An exposed β-strand offers a binder backbone hydrogen bonds and greasy side chains to cover, but when arginines stand beside it, the binder must also accommodate their charge. That is the problem at this site on a DUF2188 domain-containing protein from Variovorax. All structures and binding outcomes here are a model's predictions, not measurements.

The target sequence is: MTATVVQLDLPPDWSCWLELQQTADGAYAGKAELREGAAQRCVLVIAQQPSREAALERLKFRAEYFIQEWAMRQRRGAVPPR

The starting design, a 79-residue minibinder, is: NKIIVRIDASPKIIRTVVRAFKEAEPDNPPELLEEKGDRAIYYVVERLVKKAFAIVVRLLENGADLRGFDLVFEPEPPQ

In silico complex, binder last:
């Protein structure tokens, strides 16, 4: 079990703390904590990835997706009425 | 405090995971907000965030098939 802070090509001020674990079936489960500055914005959990590299790639994809979605939510609060 | 969890998985997998969450926090069971196809959204007690990874690992160690599963915990929007 390894828990580290990993820099995935994230926008400034975002960071990601990862934890991966190989389960008895040989596959990988993973957790990612995303922070913007000091604020935890989400926690992601994935399971049954075929390799450590696949688990990291999926966590990266989900993290990037969340950040994009988070930005859209912030803009939604400023969307002018029609 | 409560927090939103979005679960992407088949309905059977969602039920399996939610049951495990309920067993882990029986006094604060998950509250369904929305369920459609292969996604469900629940309110859960924030403390569950710390337990969720261990719960998922335990399900896998016990032979559960969680193919395609993932989830996201996030706070409610500030408004």
């Amino acid at each position: 079990m390894t828990a580290t802070v990993v820099q995935l090509d994230l926008p400034p001020d975002w960071s990601c703390w990862l934890e991966l674990q190989q389960t008895a079936d040989g596959a990988y489960a993973g957790k990612a904590e995303l922070r913007e500055g000091a604020a935890q914005r989400c926690v992601l959990v994935i399971a049954q990835q075929p390799s450590r590299e696949a688990a990291l790639e999926r966590l990266k994809f989900r993290a990037e997706y969340f950040i994009q979605e988070w930005a859209m939510r912030q803009r939604r609060g400023a969307v002018p009425p029609r | 405090n409560k927090i939103i969890v979005r679960i992407d998985a088949s309905p059977k997998i969602i039920r399996t995971v939610v049951r495990a969450f309920k067993e882990a926090e029986p006094d604060n069971p998950p509250e369904l907000l929305e369920e459609k196809g292969d996604r469900a959204i629940y309110y859960v007690v924030e403390r569950l965030v710390k337990k969720a990874f261990a719960i998922v690992v335990r399900l896998l160690e016990n032979g559960a098939d969680l193919r395609g599963f993932d989830l996201v915990f996030e706070p409610e929007p500030p408004q």

The binder's fourth strand pairs with the target's strand at V43 and V45. Its second helix lies across the target's sheet, and the following loop passes target A47 and Q48. Acidic binder side chains face R58, R62 and R73 on the target's helix. Each variant is made from, and compared with, the best design so far, initially this one.

R67Q/L71F, in the loop and fourth strand, underperforms in silico. Position 67 keeps its backbone hydrogen bond to target Q48, and position 71 still pairs with and rests against target V45. Elsewhere, binder E61 lets go of target A24, and binder F69 leaves V45. The larger ring may displace its neighbours, though the two swaps cannot be judged separately.

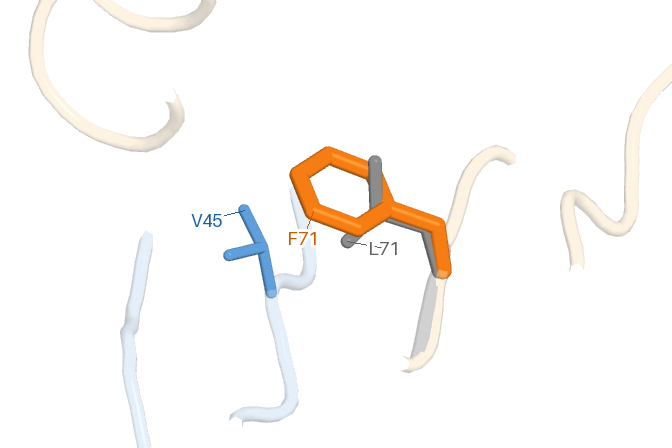
L71F beside target V45, with the old side chain in gray, the new one in orange and the target in blue. In every panel, a dashed line is a polar contact in that particular model; a bond that most other predictions lack is treated as absent in the text.

E61L/L66F is predicted to be harmful. On the second helix, E61 lies against target T23 and A24 and hydrogen-bonds to the A24 backbone, whereas leucine cannot make that side-chain bond and only grazes A24. In the loop, the new phenylalanine keeps the contacts with target A47 and Q48. The lost helix contacts are a plausible cause, but the added bulk could also contribute.

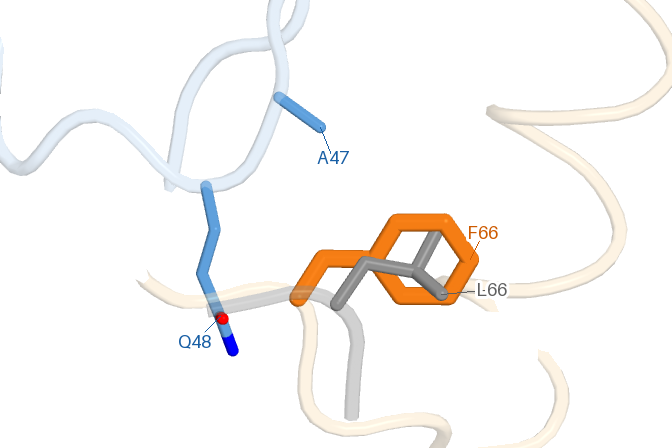
L66F with target A47 and Q48.

R6Q, on the first strand, leaves the prediction about level. Arginine here sits near the like charge of target R73, while glutamine just brushes target R62. Removing the apparent repulsion brings no benefit. Binder F69 also loses target V45, which suggests that this contact is dispensable.

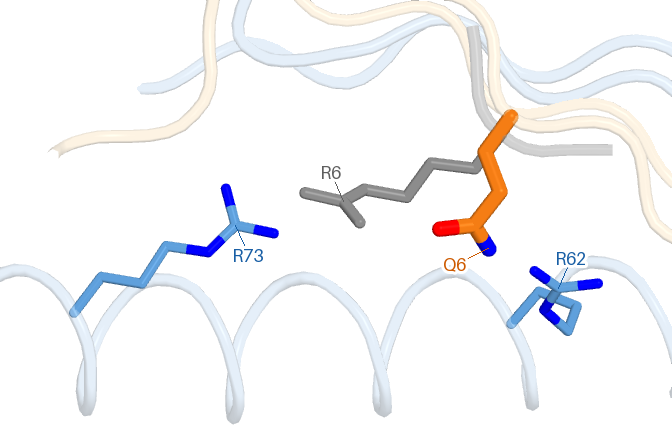
R6Q with target R62 and R73.

At the end of the fourth strand, P75K is predicted to be harmless. Proline and lysine alike make only glancing contact with target R41, so this position seems peripheral. Binder L60 picks up target A47 without a clear benefit.

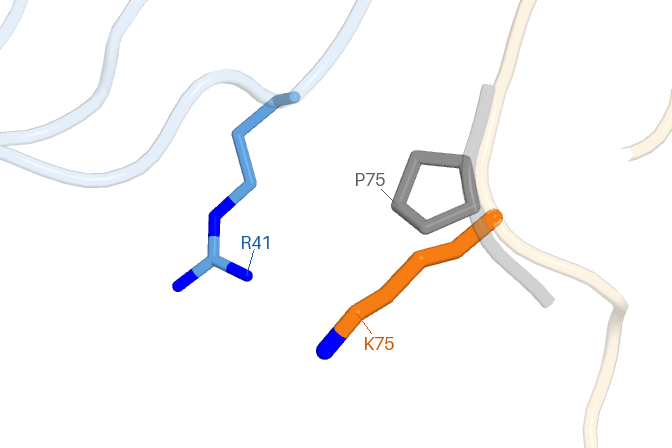
P75K beside target R41.

D8N brings a large predicted loss. The aspartate, on the first strand, forms a salt bridge with target R62; with asparagine, the model cannot place the binder reliably. Since the two side chains are nearly the same size, the missing negative charge is the likely cause in this design.

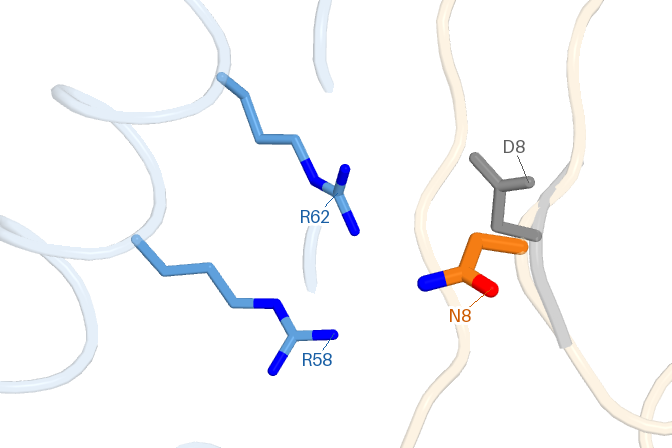
D8N with target R58 and R62.

With L71Y, the binder is less likely to bind, by the model. Tyrosine retains leucine's backbone pairing and side-chain contact with target V45. However, binder F73 stops packing against target V43, and binder F69 trades V45 for a backbone hydrogen bond with target A47. Both aromatic variants at 71 underperform, suggesting that a ring fits this space poorly.

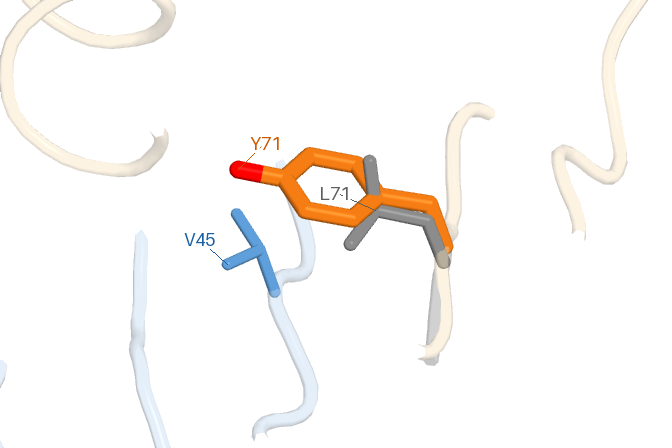
L71Y against target V45.

V56N/L66E underperforms badly in silico. Binder V56, on the second helix, originally covers target V45, and L66 in the loop rests on target A47. The variant has no dependable bound structure. Both swaps put polar groups against nonpolar surface, where shedding water is probably costly, but either could dominate.

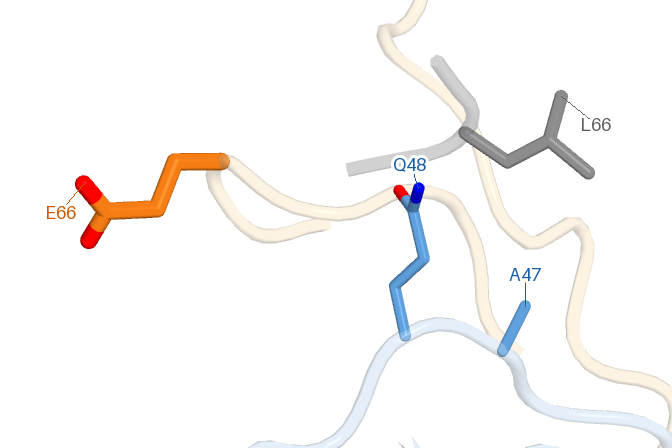
L66E laid onto the earlier design's pose, with target A47 and Q48.

The loop swap A64V is neutral in silico. Alanine's backbone hydrogen bond to target Q48 gives way to a faint contact, and binder F69 again leaves target V45. The loop can apparently spare this bond, perhaps because binder L66 and R67 also hold Q48.

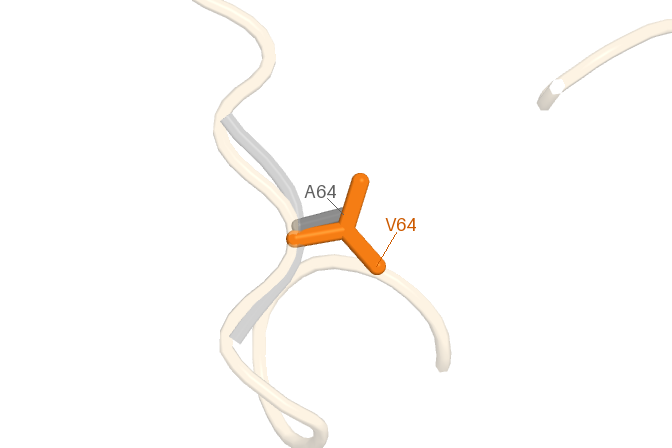
A64V, with no target residue near enough to be drawn.

For L60F/A64G, the outcome is a predicted loss. On the second helix, L60 nestles against target T23 and Q48, while phenylalanine only skims target D25 and Q48. Position 64 loses its bond to Q48, and binder E61 loses its bond to target A24. An oversized ring may unseat the helix end, or glycine may loosen the loop.

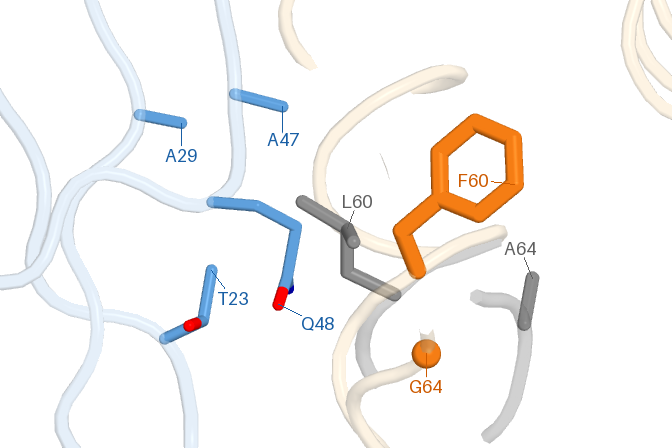
L60F/A64G with target T23, A29, A47 and Q48.

D65S makes little difference to predicted binding. Both aspartate and serine scarcely reach target Q48 from the loop. This acid has no salt bridge to the target, which may explain why its charge is expendable.

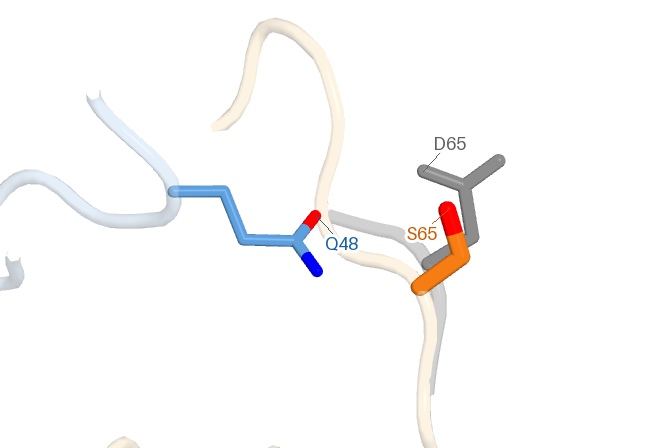
D65S near target Q48.

D70W is predicted to be very harmful. From the fourth strand, aspartate touches target I46 and forms salt bridges with both R58 and R62. With tryptophan, the model finds no convincing arrangement of the complex. The swap removes a charge partner for two arginines and adds a large ring, and both effects may matter.

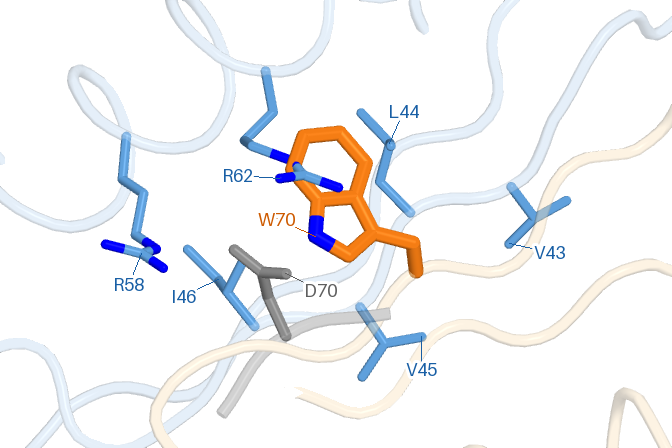
D70W laid onto the earlier design's pose, with target V43 to I46, R58 and R62.

F69L outperforms the starting design in silico and becomes the best design so far. This loop position shifts from target V45, with phenylalanine, to target A47, with leucine. Farther along, binder E76 gains a salt bridge with target R41, and binder P78 meets target R73. The smaller hydrophobic side chain may let the loop and adjoining strand settle more comfortably.

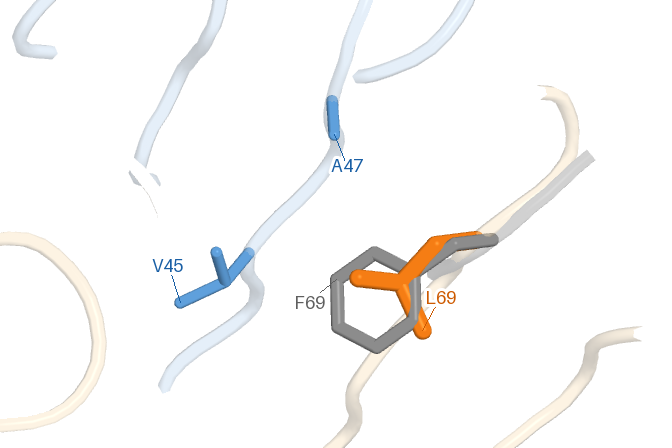
F69L with target V45 and A47.

On the design carrying L69, E61Q is predicted to be harmless. Glutamine packs less against target A24 but keeps the contact with T23 and the hydrogen bond to the A24 backbone. The charge at this position therefore seems unnecessary.

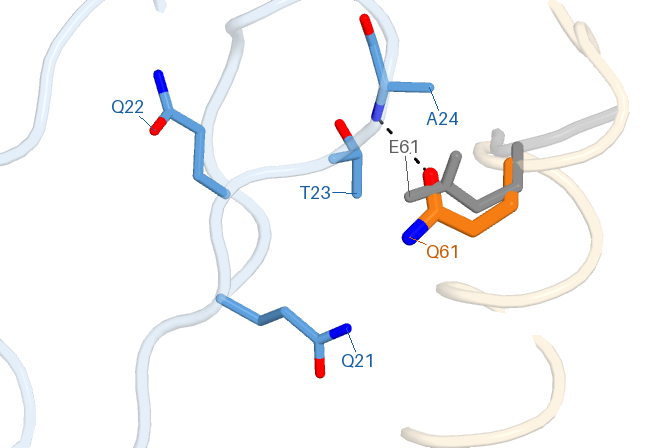
E61Q with target Q21, Q22, T23 and A24.

I3W/V72T gives a predicted gain, and both swaps are carried forward with F69L. On the first strand, isoleucine has no consistent partner, whereas tryptophan reaches target Q40 and V43. On the fourth, threonine preserves valine's contact with target L44 and, with a similar shape but a hydroxyl group, adds a hydrogen bond to target R62. Either swap could account for the gain. Binder P75 also settles against target R41, while the salt bridges from binder D8 and E76 disappear, so the D8 bridge is evidently not required in every design.

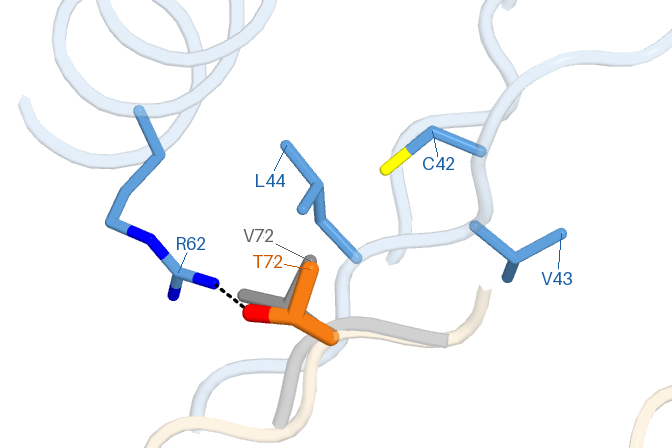
V72T with target C42, V43, L44 and R62.

E61N performs about as well in silico as the best design so far. The shorter asparagine gives up target T23 but still touches A24 and bonds to its backbone. Glutamate, glutamine and asparagine all make this bond and leucine does not, which points to hydrogen bonding as the useful feature here.

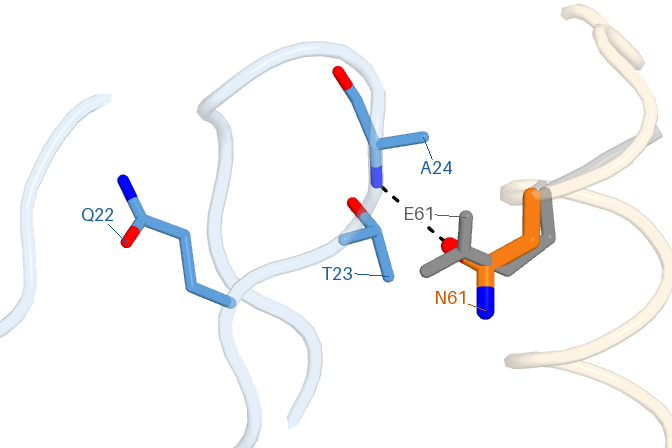
E61N with target Q22, T23 and A24.

By the model, L69Y/E74V is far less likely to bind. Tyrosine touches target A47, as leucine does. On the fourth strand, E74 lies against target F66 and forms a salt bridge with target R73, whereas valine hardly reaches F66 or R41. The short side chain at 74 may be responsible, as may the return of a ring at 69.

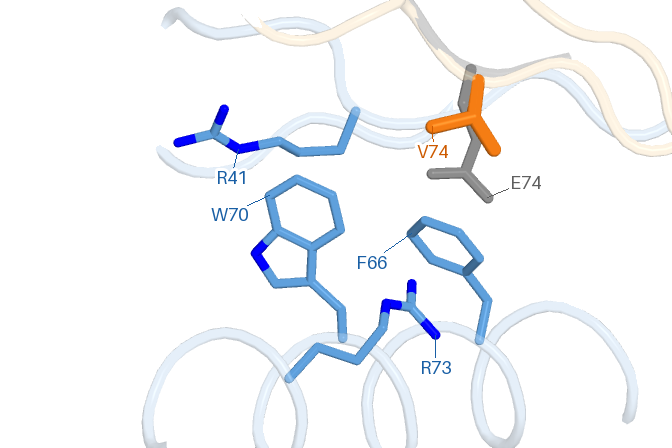
E74V with target R41, F66, W70 and R73.

D70E/E74R yields no clear predicted change. Glutamate at 70 keeps both salt bridges to target R58 and R62. Arginine at 74 still lies against target F66, although it now faces R73 with a like charge. A long side chain may matter more than charge at 74, but new contacts could be masking a cost: binder F53 reaches target V45, and binder L69 pairs with the backbone of target A47.

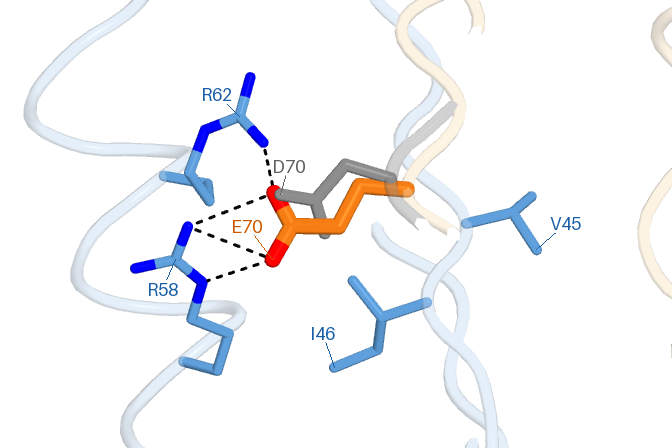
D70E with target V45, I46, R58 and R62.

W3L/L71I underperforms in silico. Leucine at 3 loses tryptophan's contacts with target Q40 and V43. Isoleucine at 71 stays paired with and packed against target V45, but drops a backbone hydrogen bond to target R62. This fits a useful role for tryptophan's reach, without ruling out a penalty for isoleucine's different branching.

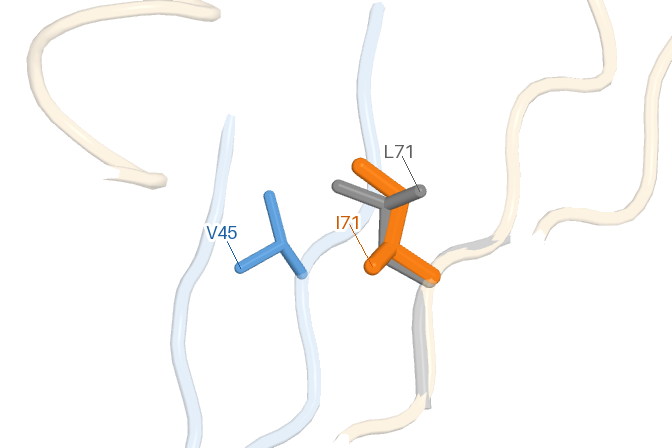
L71I beside target V45.

R67K is predicted to be harmless. Arginine and lysine both bond to target Q48 through the loop's backbone, so this contact seems indifferent to the side chain.

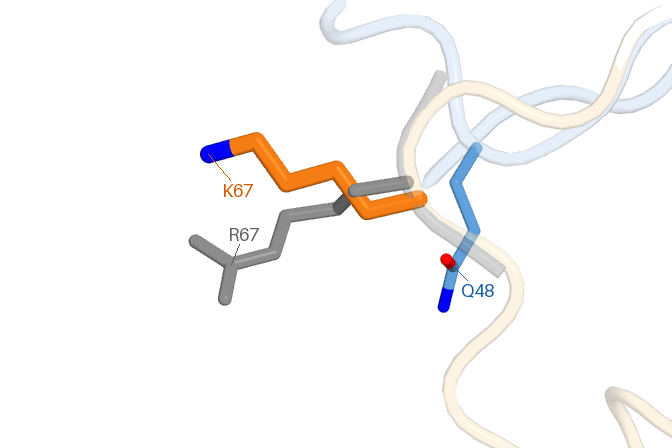
R67K near target Q48.

The best design overall carries I3W/F69L/V72T and far outperforms the start in silico, with a confidently modelled interface. Its sequence is: NKWIVRIDASPKIIRTVVRAFKEAEPDNPPELLEEKGDRAIYYVVERLVKKAFAIVVRLLENGADLRGLDLTFEPEPPQ

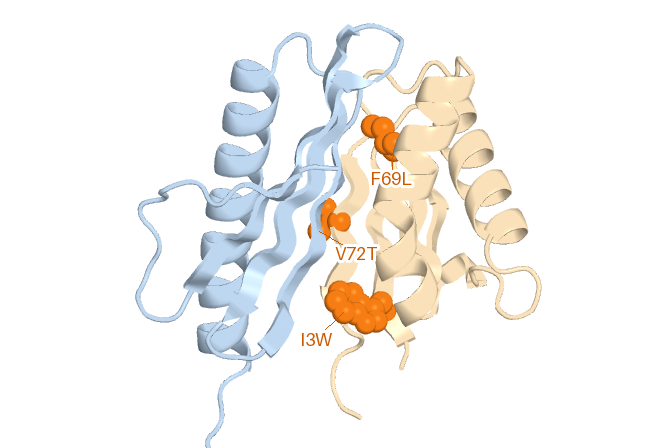
The final complex, with the target in pale blue, the binder in pale orange and the side chains changed by I3W/F69L/V72T as orange spheres.

The predictions favor a binder that extends the target's sheet, with L71 and F73 paired to target V45 and V43. Hydrophobic binder side chains surround this pairing: V49, F53, V56, V57 and L60 on the helix, leucine rather than phenylalanine at 69, and probably a far-reaching tryptophan at 3. Toward target R58 and R62, they favor an acid at binder position 70, aspartate retained at 8, and possibly a hydroxyl at 72. Binder position 61 suits a polar side chain that can bond to the target's backbone, and 74 appears to suit one long enough to reach target F66. Binder positions 6, 64, 65, 67 and 75 each tolerate the single swap tried.

The predictions argue against removing the acid at binder position 8 or 70 and against an aromatic ring at 71. With less certainty, because the swaps come in pairs, they also discourage polar side chains at 56 and 66, bulky rings at 60 and 66, and a short hydrophobic residue at 74.